# Reading the interface of a minibinder with an EVE domain protein

The starting design is a helical minibinder of 91 residues that rests its first and third helices against the target, an EVE domain-containing protein from Chloroflexota. All structures and outcomes here come from a prediction model, not from measurement, and real binding may differ.

Target sequence: MNNLKNFWLVSQNSNEYEKYKSTNFLVCGWPQRFRKRVQRMEVGDNIILYNYILRKFIGTITIMSNYYIKNEPYIELNDSELNPYNYYIKTKPDVVLTDKDAIPADDIAPRLEYLKKWSPERWPLAFFDSLHLLPQQDYRLLESIINSKS

Starting binder: NEKEAKETLREFEKIKEDATEFAEEIENSDENSEDVKDLLKTLINALESLIDKFDNLIKISKSPKQKKIFKQKKQELEELLKAVKEAYKKQ

Backbone model:
């Protein structure tokens, strides 16, 4: 009965996207400061994947595990123990659009509840951080648009 | 050194978090004031200072892997700075 579901936006630059793609979109990680948000993620939650450099929506992803902590470095500096990512989840790609078909965000941003108080010139700032909780209606709108391109 | 790099990378994550929270605070305010312009200017100054720190790390790093990481972080900050500067000019 209590089947609460969360909807997320995962915001990446192109380098982060290529690393995620190299896992076949199966493993995603975040640094320590996202602990509380990542701990809230549950199996079956949905993700909109977004590139904040290109300002394009890339696809839909399903969360397949609760979070876990991994000691192995995701990115290393000079063979040190510098690992910027502490918390990981397993995921499954549902739809991942090609670069050509990825959805430009500029025309869609005014339709998003998440951005309703943001001005046209400042809304891109809302998605510069890596992880956001989305209203369900925003997820459903973006899912519909992404599915129409697949 | 490695300690300086770790501290600068922590500042990078902090400034991304702060910029988001700060931008949200501005957008939740109905008041258009010099306070908004001052906050944007403060963020611009902080971003420029952090970019300079990454420039120094790039210059002194002996590791091609480290240089690549620092250049990527600098590029991310430059994109954020560009967006904040455009908001500042339109204020």
């Amino acid at each position: 009965m209590n089947n609460l579901k969360n909807f997320w936006l995962v915001s990446q630059n192109s380098n982060e996207y290529e690393k995620y793609k190299s896992t076949n979109f199966l493993v995603c990680g975040w640094p320590q400061r996202f602990r509380k948000r990542v701990q809230r993620m549950e199996v079956g939650d949905n993700i909109i994947l977004y590139n904040y450099i290109l300002r394009k929506f890339i696809g839909t992803i399903t969360i397949m595990s609760n979070y876990y902590i991994k000691n192995e470095p995701y990115i290393e500096l000079n063979d040190s123990e510098l690992n910027p990512y502490n918390y990981y989840i397993k995921t499954k790609p549902d739809v991942v659009l090609t670069d050509k078909d990825a959805i430009p965000a500029d025309d869609i941003a005014p339709r998003l509840e998440y951005l309703k108080k943001w001005s046209p010139e400042r809304w891109p700032l809302a998605f510069f951080d890596s992880l956001h909780l989305l209203p369900q209606q925003d997820y459903r709108l973006l899912e519909s648009i992404i599915n129409s391109k697949s | 050194n490695e300690k300086e790099a770790k501290e600068t990378l922590r500042e990078f994550e902090k400034i991304k978090e702060d910029a988001t929270e700060f931008a949200e605070e501005i957008e939740n305010s109905d008041e258009n004031s010099e306070d908004v312009k001052d906050l944007l200017k403060t963020l611009i100054n902080a971003l420029e200072s952090l970019i300079d720190k990454f420039d120094n790390l790039i210059k002194i790093s002996k590791s091609p892997k480290q240089k690549k990481i620092f250049k990527q972080k600098k590029q991310e900050l430059e994109e954020l700075l560009k967006a904040v500067k455009e908001a500042y000019k339109k204020q």

On helix 1, binder E13 forms a salt bridge with target R33, and binder E27 forms another with target R122 while lying against W118. On helix 3, binder E76 hydrogen-bonds to target N13 and Y52, and binder L80 rests on target F128.

Each candidate is compared with the template, meaning the best design so far. Replacements always refer to binder residues.

## Helix 1 and the edges of the interface

How does E13Q rate as a change to binding?

Prediction: Harmful, most likely. Binder E13 meets target R33 through packing, a backbone hydrogen bond and a salt bridge. With glutamine, the model cannot place the binder confidently. Glutamine is similar in size but neutral, which suggests that the negative charge matters.

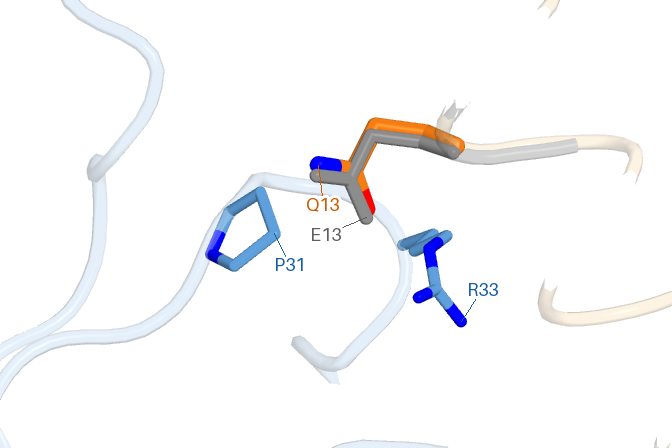
E13Q overlaid on the template's pose near target P31 and R33, with the old side chain gray, the new one orange and the target blue. Only one of the repeated predictions is pictured each time, with dashes for its possible hydrogen bonds; the discussion ignores those that don't recur across predictions.

Is E13K/E27F/E79L a worse binder than the template?

Prediction: Yes, it binds worse. The candidate removes the acids paired with target R33 and R122, and changes the residue touching target I53. No reliable pose emerges. Losing both salt bridges is a plausible cause, but the three effects cannot be separated.

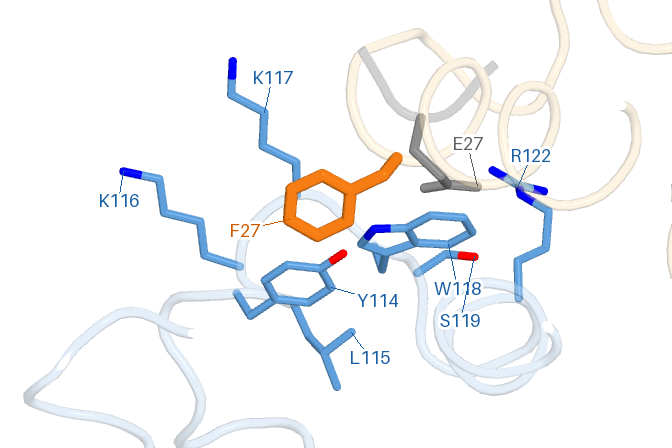
E27F overlaid on the template's pose, near target W118, S119 and R122.

Would S29T hurt the binder's grip on the target?

Prediction: No, binding should hold steady. Neither serine nor threonine keeps a lasting contact with the target from this binder loop, so the extra methyl group probably has little to act on.

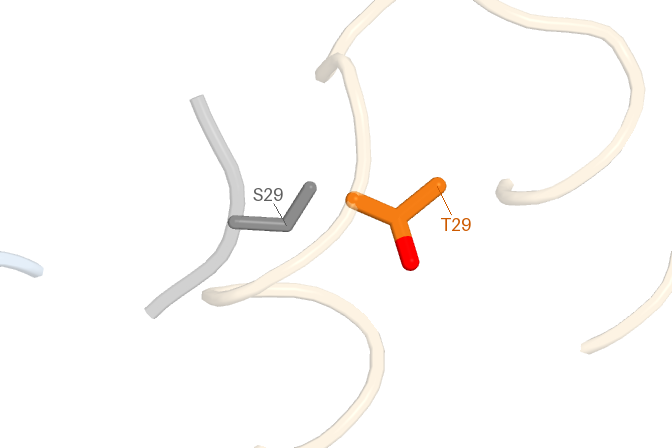
S29T, with the old binder overlaid on the new pose and no target residue close enough to draw.

Would the binder bind better or worse after Q66R?

Prediction: Neither, it should be similar. Binder Q66, on helix 3, only grazes target L77 and N78. Arginine adds a salt bridge to target D79, but an ion pair at the edge of an interface may barely repay the cost of shedding water.

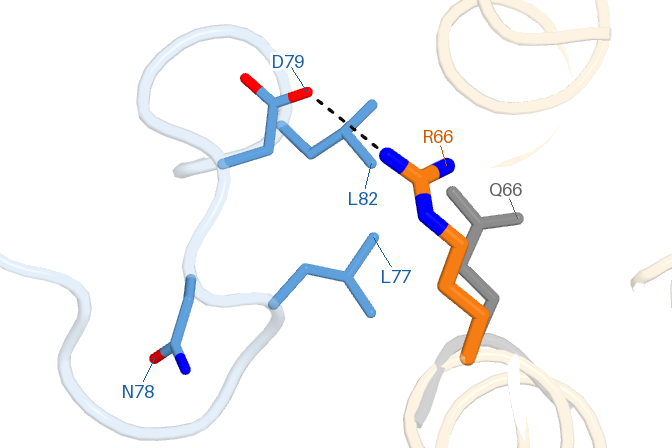
Q66R beside target L77, N78, D79 and L82.

Weaker or stronger: the binder with E13R?

Prediction: Weaker. A positive side chain replaces the acid paired with target R33, and the pose becomes uncertain. Repulsion could contribute, but neutral glutamine also does worse, so the missing negative charge is the simpler explanation.

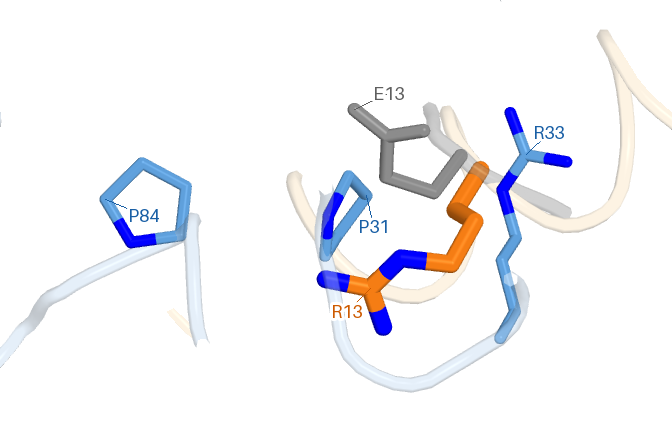
E13R overlaid on the template's pose, near target P31, R33 and P84.

How does E13Y/T20K/Q66T rate as a change to binding?

Prediction: Very harmful, most likely. The model finds no dependable placement. Binder T20 only brushes target L125, A126 and D129, and Q66 is similarly marginal. Losing the salt bridge from binder E13 fits the earlier results, though the other replacements may deepen the drop.

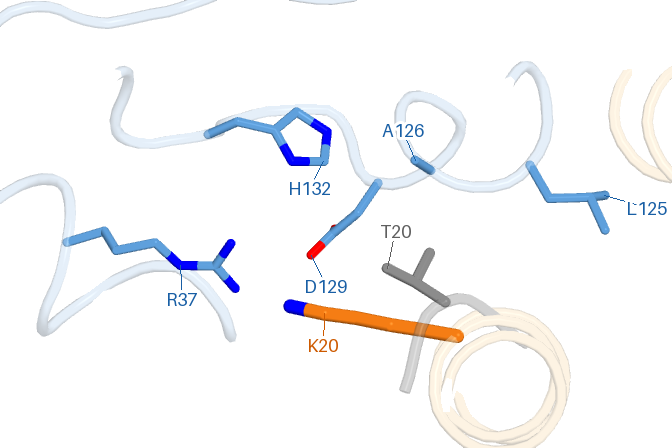
T20K near target R37, L125, A126, D129 and H132.

Is E2D/A23R/Q66R a worse binder than the template?

Prediction: No, it binds about the same. Binder R23 keeps alanine's contact with target W118 and adds hydrogen bonds to Y114 and the A126 backbone, while binder R66 leans on target L77. However, position 2 loses its hydrogen bond to target S80, the pose shifts, and binder E27 loses its salt bridge with target R122. Gains and losses may cancel, and the starting design remains the template.

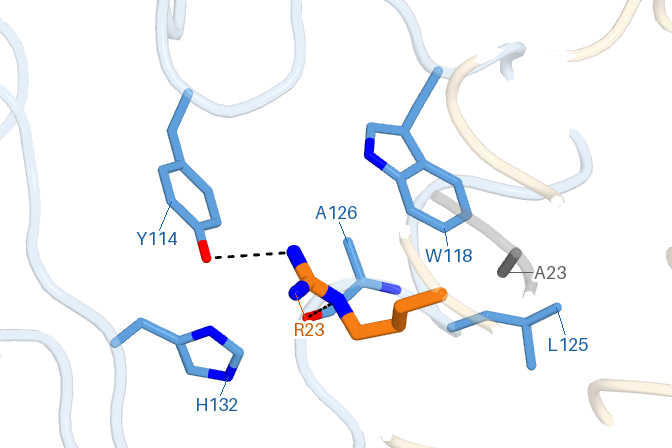
A23R among target Y114, W118, L125 and A126.

## Helix 3 along target N13, Y52 and F128

Would L80A hurt the binder's grip on the target?

Prediction: No, it would improve it greatly. Alanine still touches target F128, as leucine does, and a backbone hydrogen bond now links this position to target Y52. Binder K16 also gains contacts with target F128 and S130. The smaller side chain probably lets helix 3 settle closer. L80A enters the template.

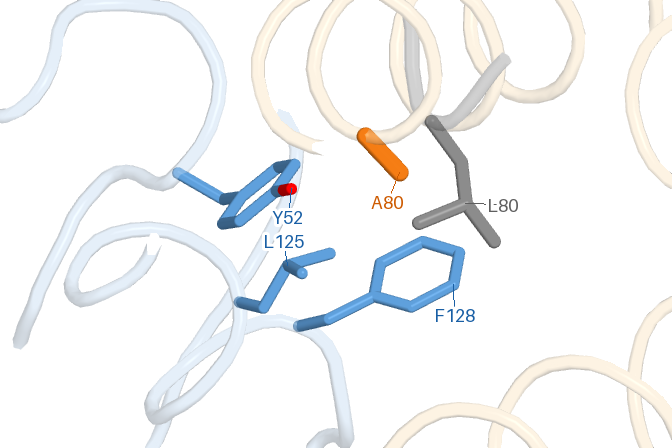
L80A beside target Y52, L125 and F128.

Would the binder bind better or worse after E76W?

Prediction: Much worse, apparently. In the template, binder E76 hydrogen-bonds to target N13 and nestles against Y52 and I53. Tryptophan leaves no trustworthy pose. Its large ring cannot reproduce a carboxylate's hydrogen bonding and may also crowd the site.

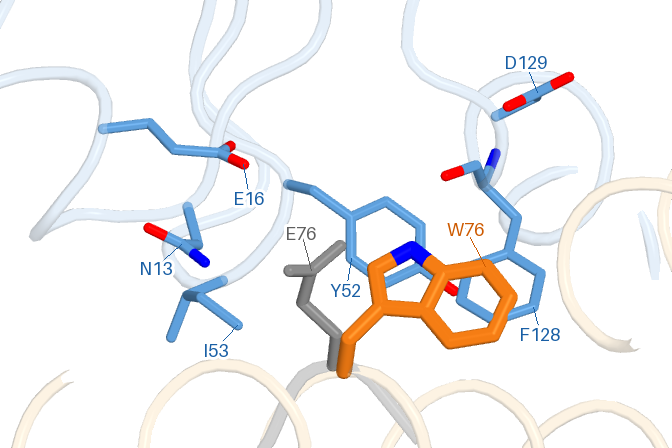
E76W overlaid on the template's pose, near target N13, E16, Y52 and I53.

Weaker or stronger: the binder with E86N?

Prediction: Weaker. Binder E86 lies against target E121, whereas the shorter asparagine makes no stable contact and the binder adopts a different pose. That one lost contact does not readily explain such a change.

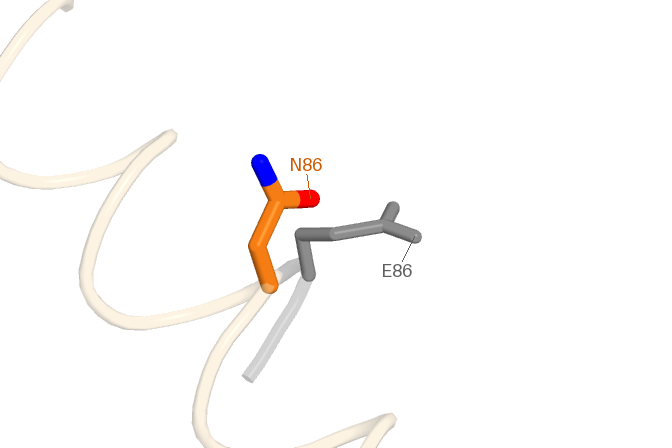
E86N, with the old binder overlaid on the new pose and no target residue near enough to show.

How does A80R rate as a change to binding?

Prediction: Very harmful, most likely. Arginine hydrogen-bonds to target Y52 and the F128 backbone, but the pose shifts, and binder K6, L9 and E13 each lose a contact. The long side chain seems to buy local bonds at the expense of the overall fit that alanine allows.

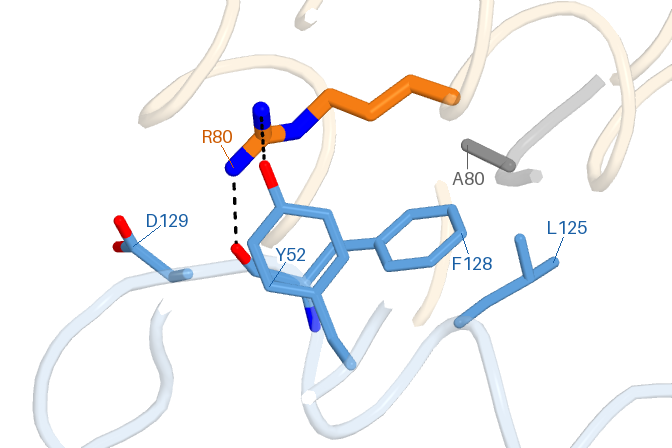
A80R beside target Y52, L125, F128 and D129.

Is E76A a worse binder than the template?

Prediction: Yes, it binds far worse. No convincing pose remains, even though alanine removes a negative charge close to target E16. With both a large and a small replacement faring badly, glutamate's hydrogen bond to target N13 and its particular fit look important.

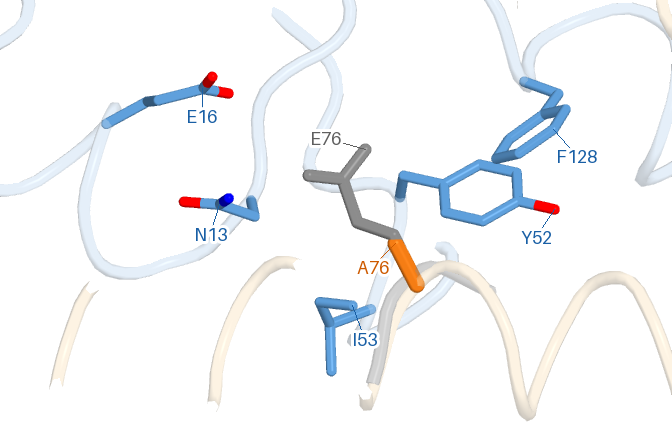
E76A overlaid on the template's pose, near target N13, E16, Y52 and I53.

Would Q72M hurt the binder's grip on the target?

Prediction: No, it would improve it. Binder Q72 hydrogen-bonds to the backbone of target S14 and N15. Methionine gives up those bonds but spreads across target N13, S14, N15 and I53. Broader packing by a flexible, nonpolar side chain apparently outweighs the loss. Q72M joins L80A in the template.

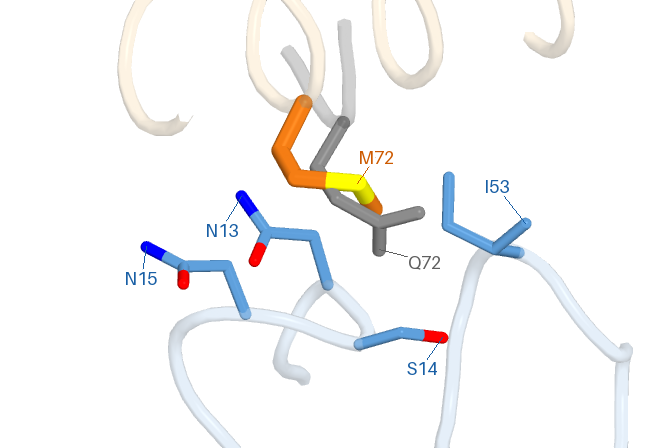
Q72M against target N13, S14, N15 and I53.

## Both helices, from target W118 to F128

Would the binder bind better or worse after Q66R/A83Q/V84Y?

Prediction: Much worse, apparently. Binder R66 again pairs with target D79. Positions 83 and 84 stay on target L125, and glutamine also reaches P124, but binder E13 loses its packing against target R33. Since Q66R alone is neutral in the starting design, added bulk near target L125 is the likelier cause, though neither enlargement is tested alone.

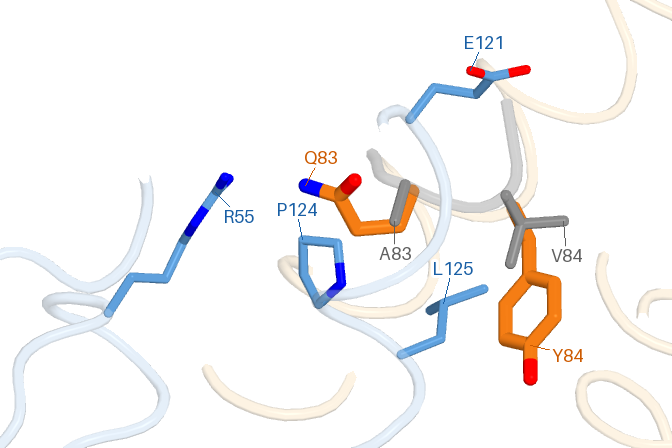
A83Q/V84Y near target R55, E121, P124 and L125.

Weaker or stronger: the binder with E27D?

Prediction: Neither. The shorter acid trades contact with target W118 for contact with K117 and keeps the salt bridge to R122. Either length seems able to supply the charge. The template keeps glutamate.

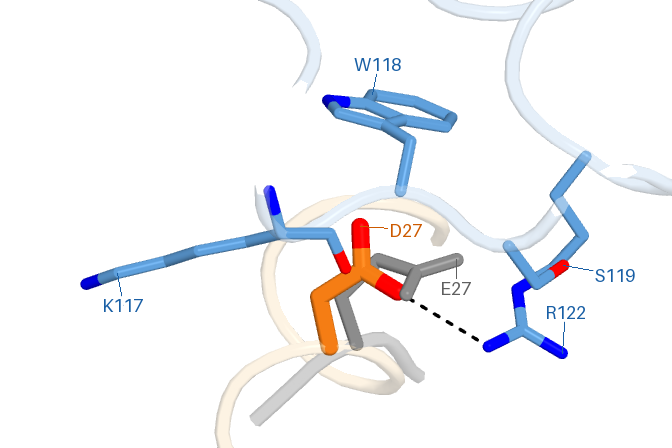
E27D beside target K117, W118, S119 and R122.

How does E24N/E27D/E79L rate as a change to binding?

Prediction: Beneficial, most likely. Binder N24 just reaches target W118, where glutamate has no steady contact, and D27 keeps both W118 and R122 as partners. Binder L79 covers target Y52 and I53 as glutamate does, but is a better chemical match for those hydrophobic side chains. E27D alone is neutral, so the gain may come from the other replacements or from the combination. All three enter the template.

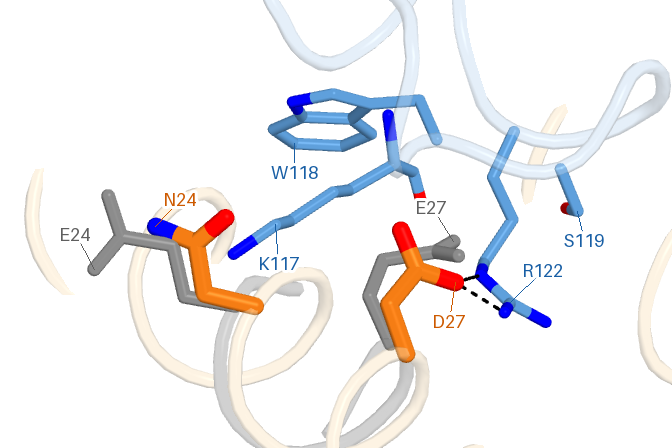
E24N/E27D near target K117, W118, S119 and R122.

Is E78Q/A80M/A87I a worse binder than the template?

Prediction: Yes, it binds far worse. Position 78 has no steady target contact either way. Binder I87 adds target L125 to its contact with R122, while M80 touches target Y52 and F128 but loses the backbone hydrogen bond. The pose shifts, and binder K16 leaves target F128 and D129. Crowding at position 80 is plausible, though this candidate cannot isolate it.

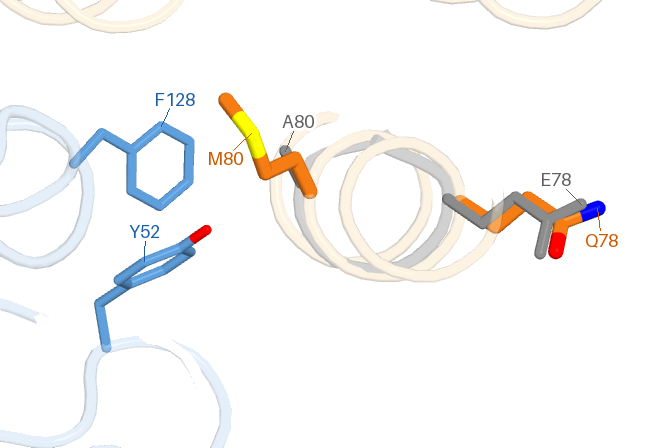
E78Q/A80M near target Y52 and F128, with the old binder overlaid on the new pose.

Would A80M by itself hurt the binder's grip on the target?

Prediction: Yes, it would weaken binding sharply. Alanine's snug arrangement with target Y52 and F128 gives way to an uncertain pose, so this replacement could account for the previous result. Leucine, arginine and methionine all trail alanine here, which points to a limit on size.

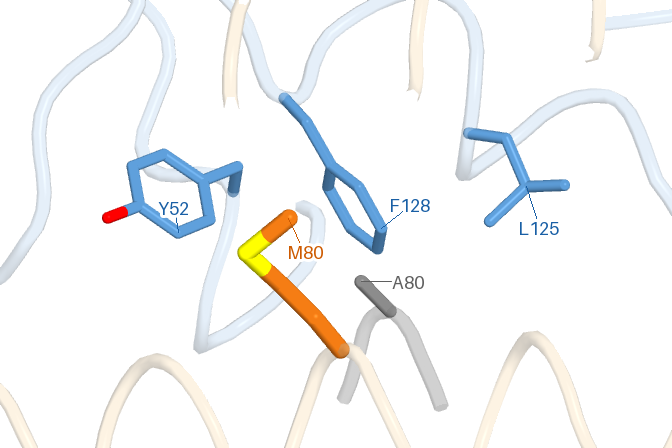
A80M beside target Y52, L125 and F128.

## What this target wants from a binder

The best design carries E24N/E27D/Q72M/E79L/L80A. It has a confidently modelled interface and is predicted to bind far better than the starting design.

Final binder: NEKEAKETLREFEKIKEDATEFANEIDNSDENSEDVKDLLKTLINALESLIDKFDNLIKISKSPKQKKIFKMKKQELELALKAVKEAYKKQ

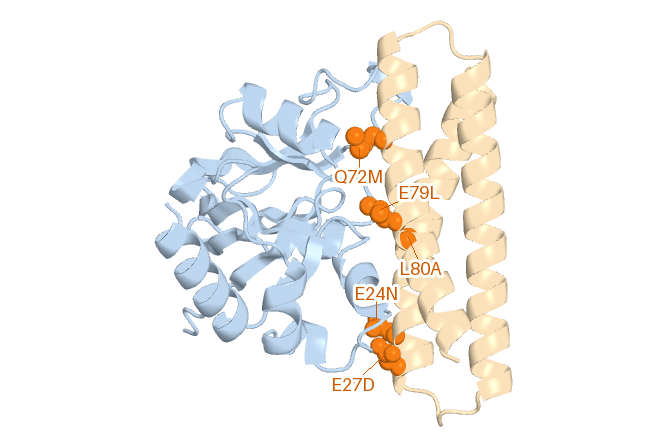
The final complex, with the target pale blue, the binder pale orange and the side chains that differ from the start shown as orange spheres.

On helix 1, the predictions favor acids facing the target's arginines: glutamate at binder position 13 for R33, and glutamate or aspartate at 27 for R122.

On helix 3, they favor alanine at 80, tucked against target Y52 and F128, and glutamate at 76, hydrogen-bonded to target N13. Nonpolar side chains appear to suit the surface around target I53: methionine at 72 and, less certainly, leucine at 79. Glutamate is preferred to asparagine at 86.

The predictions argue against removing the acid at 13 or 76, enlarging position 80, or adding bulk at 83 and 84 together. An extra salt bridge from peripheral position 66 brings no expected gain, and new local contacts are unlikely to help if they disturb how the two helices sit.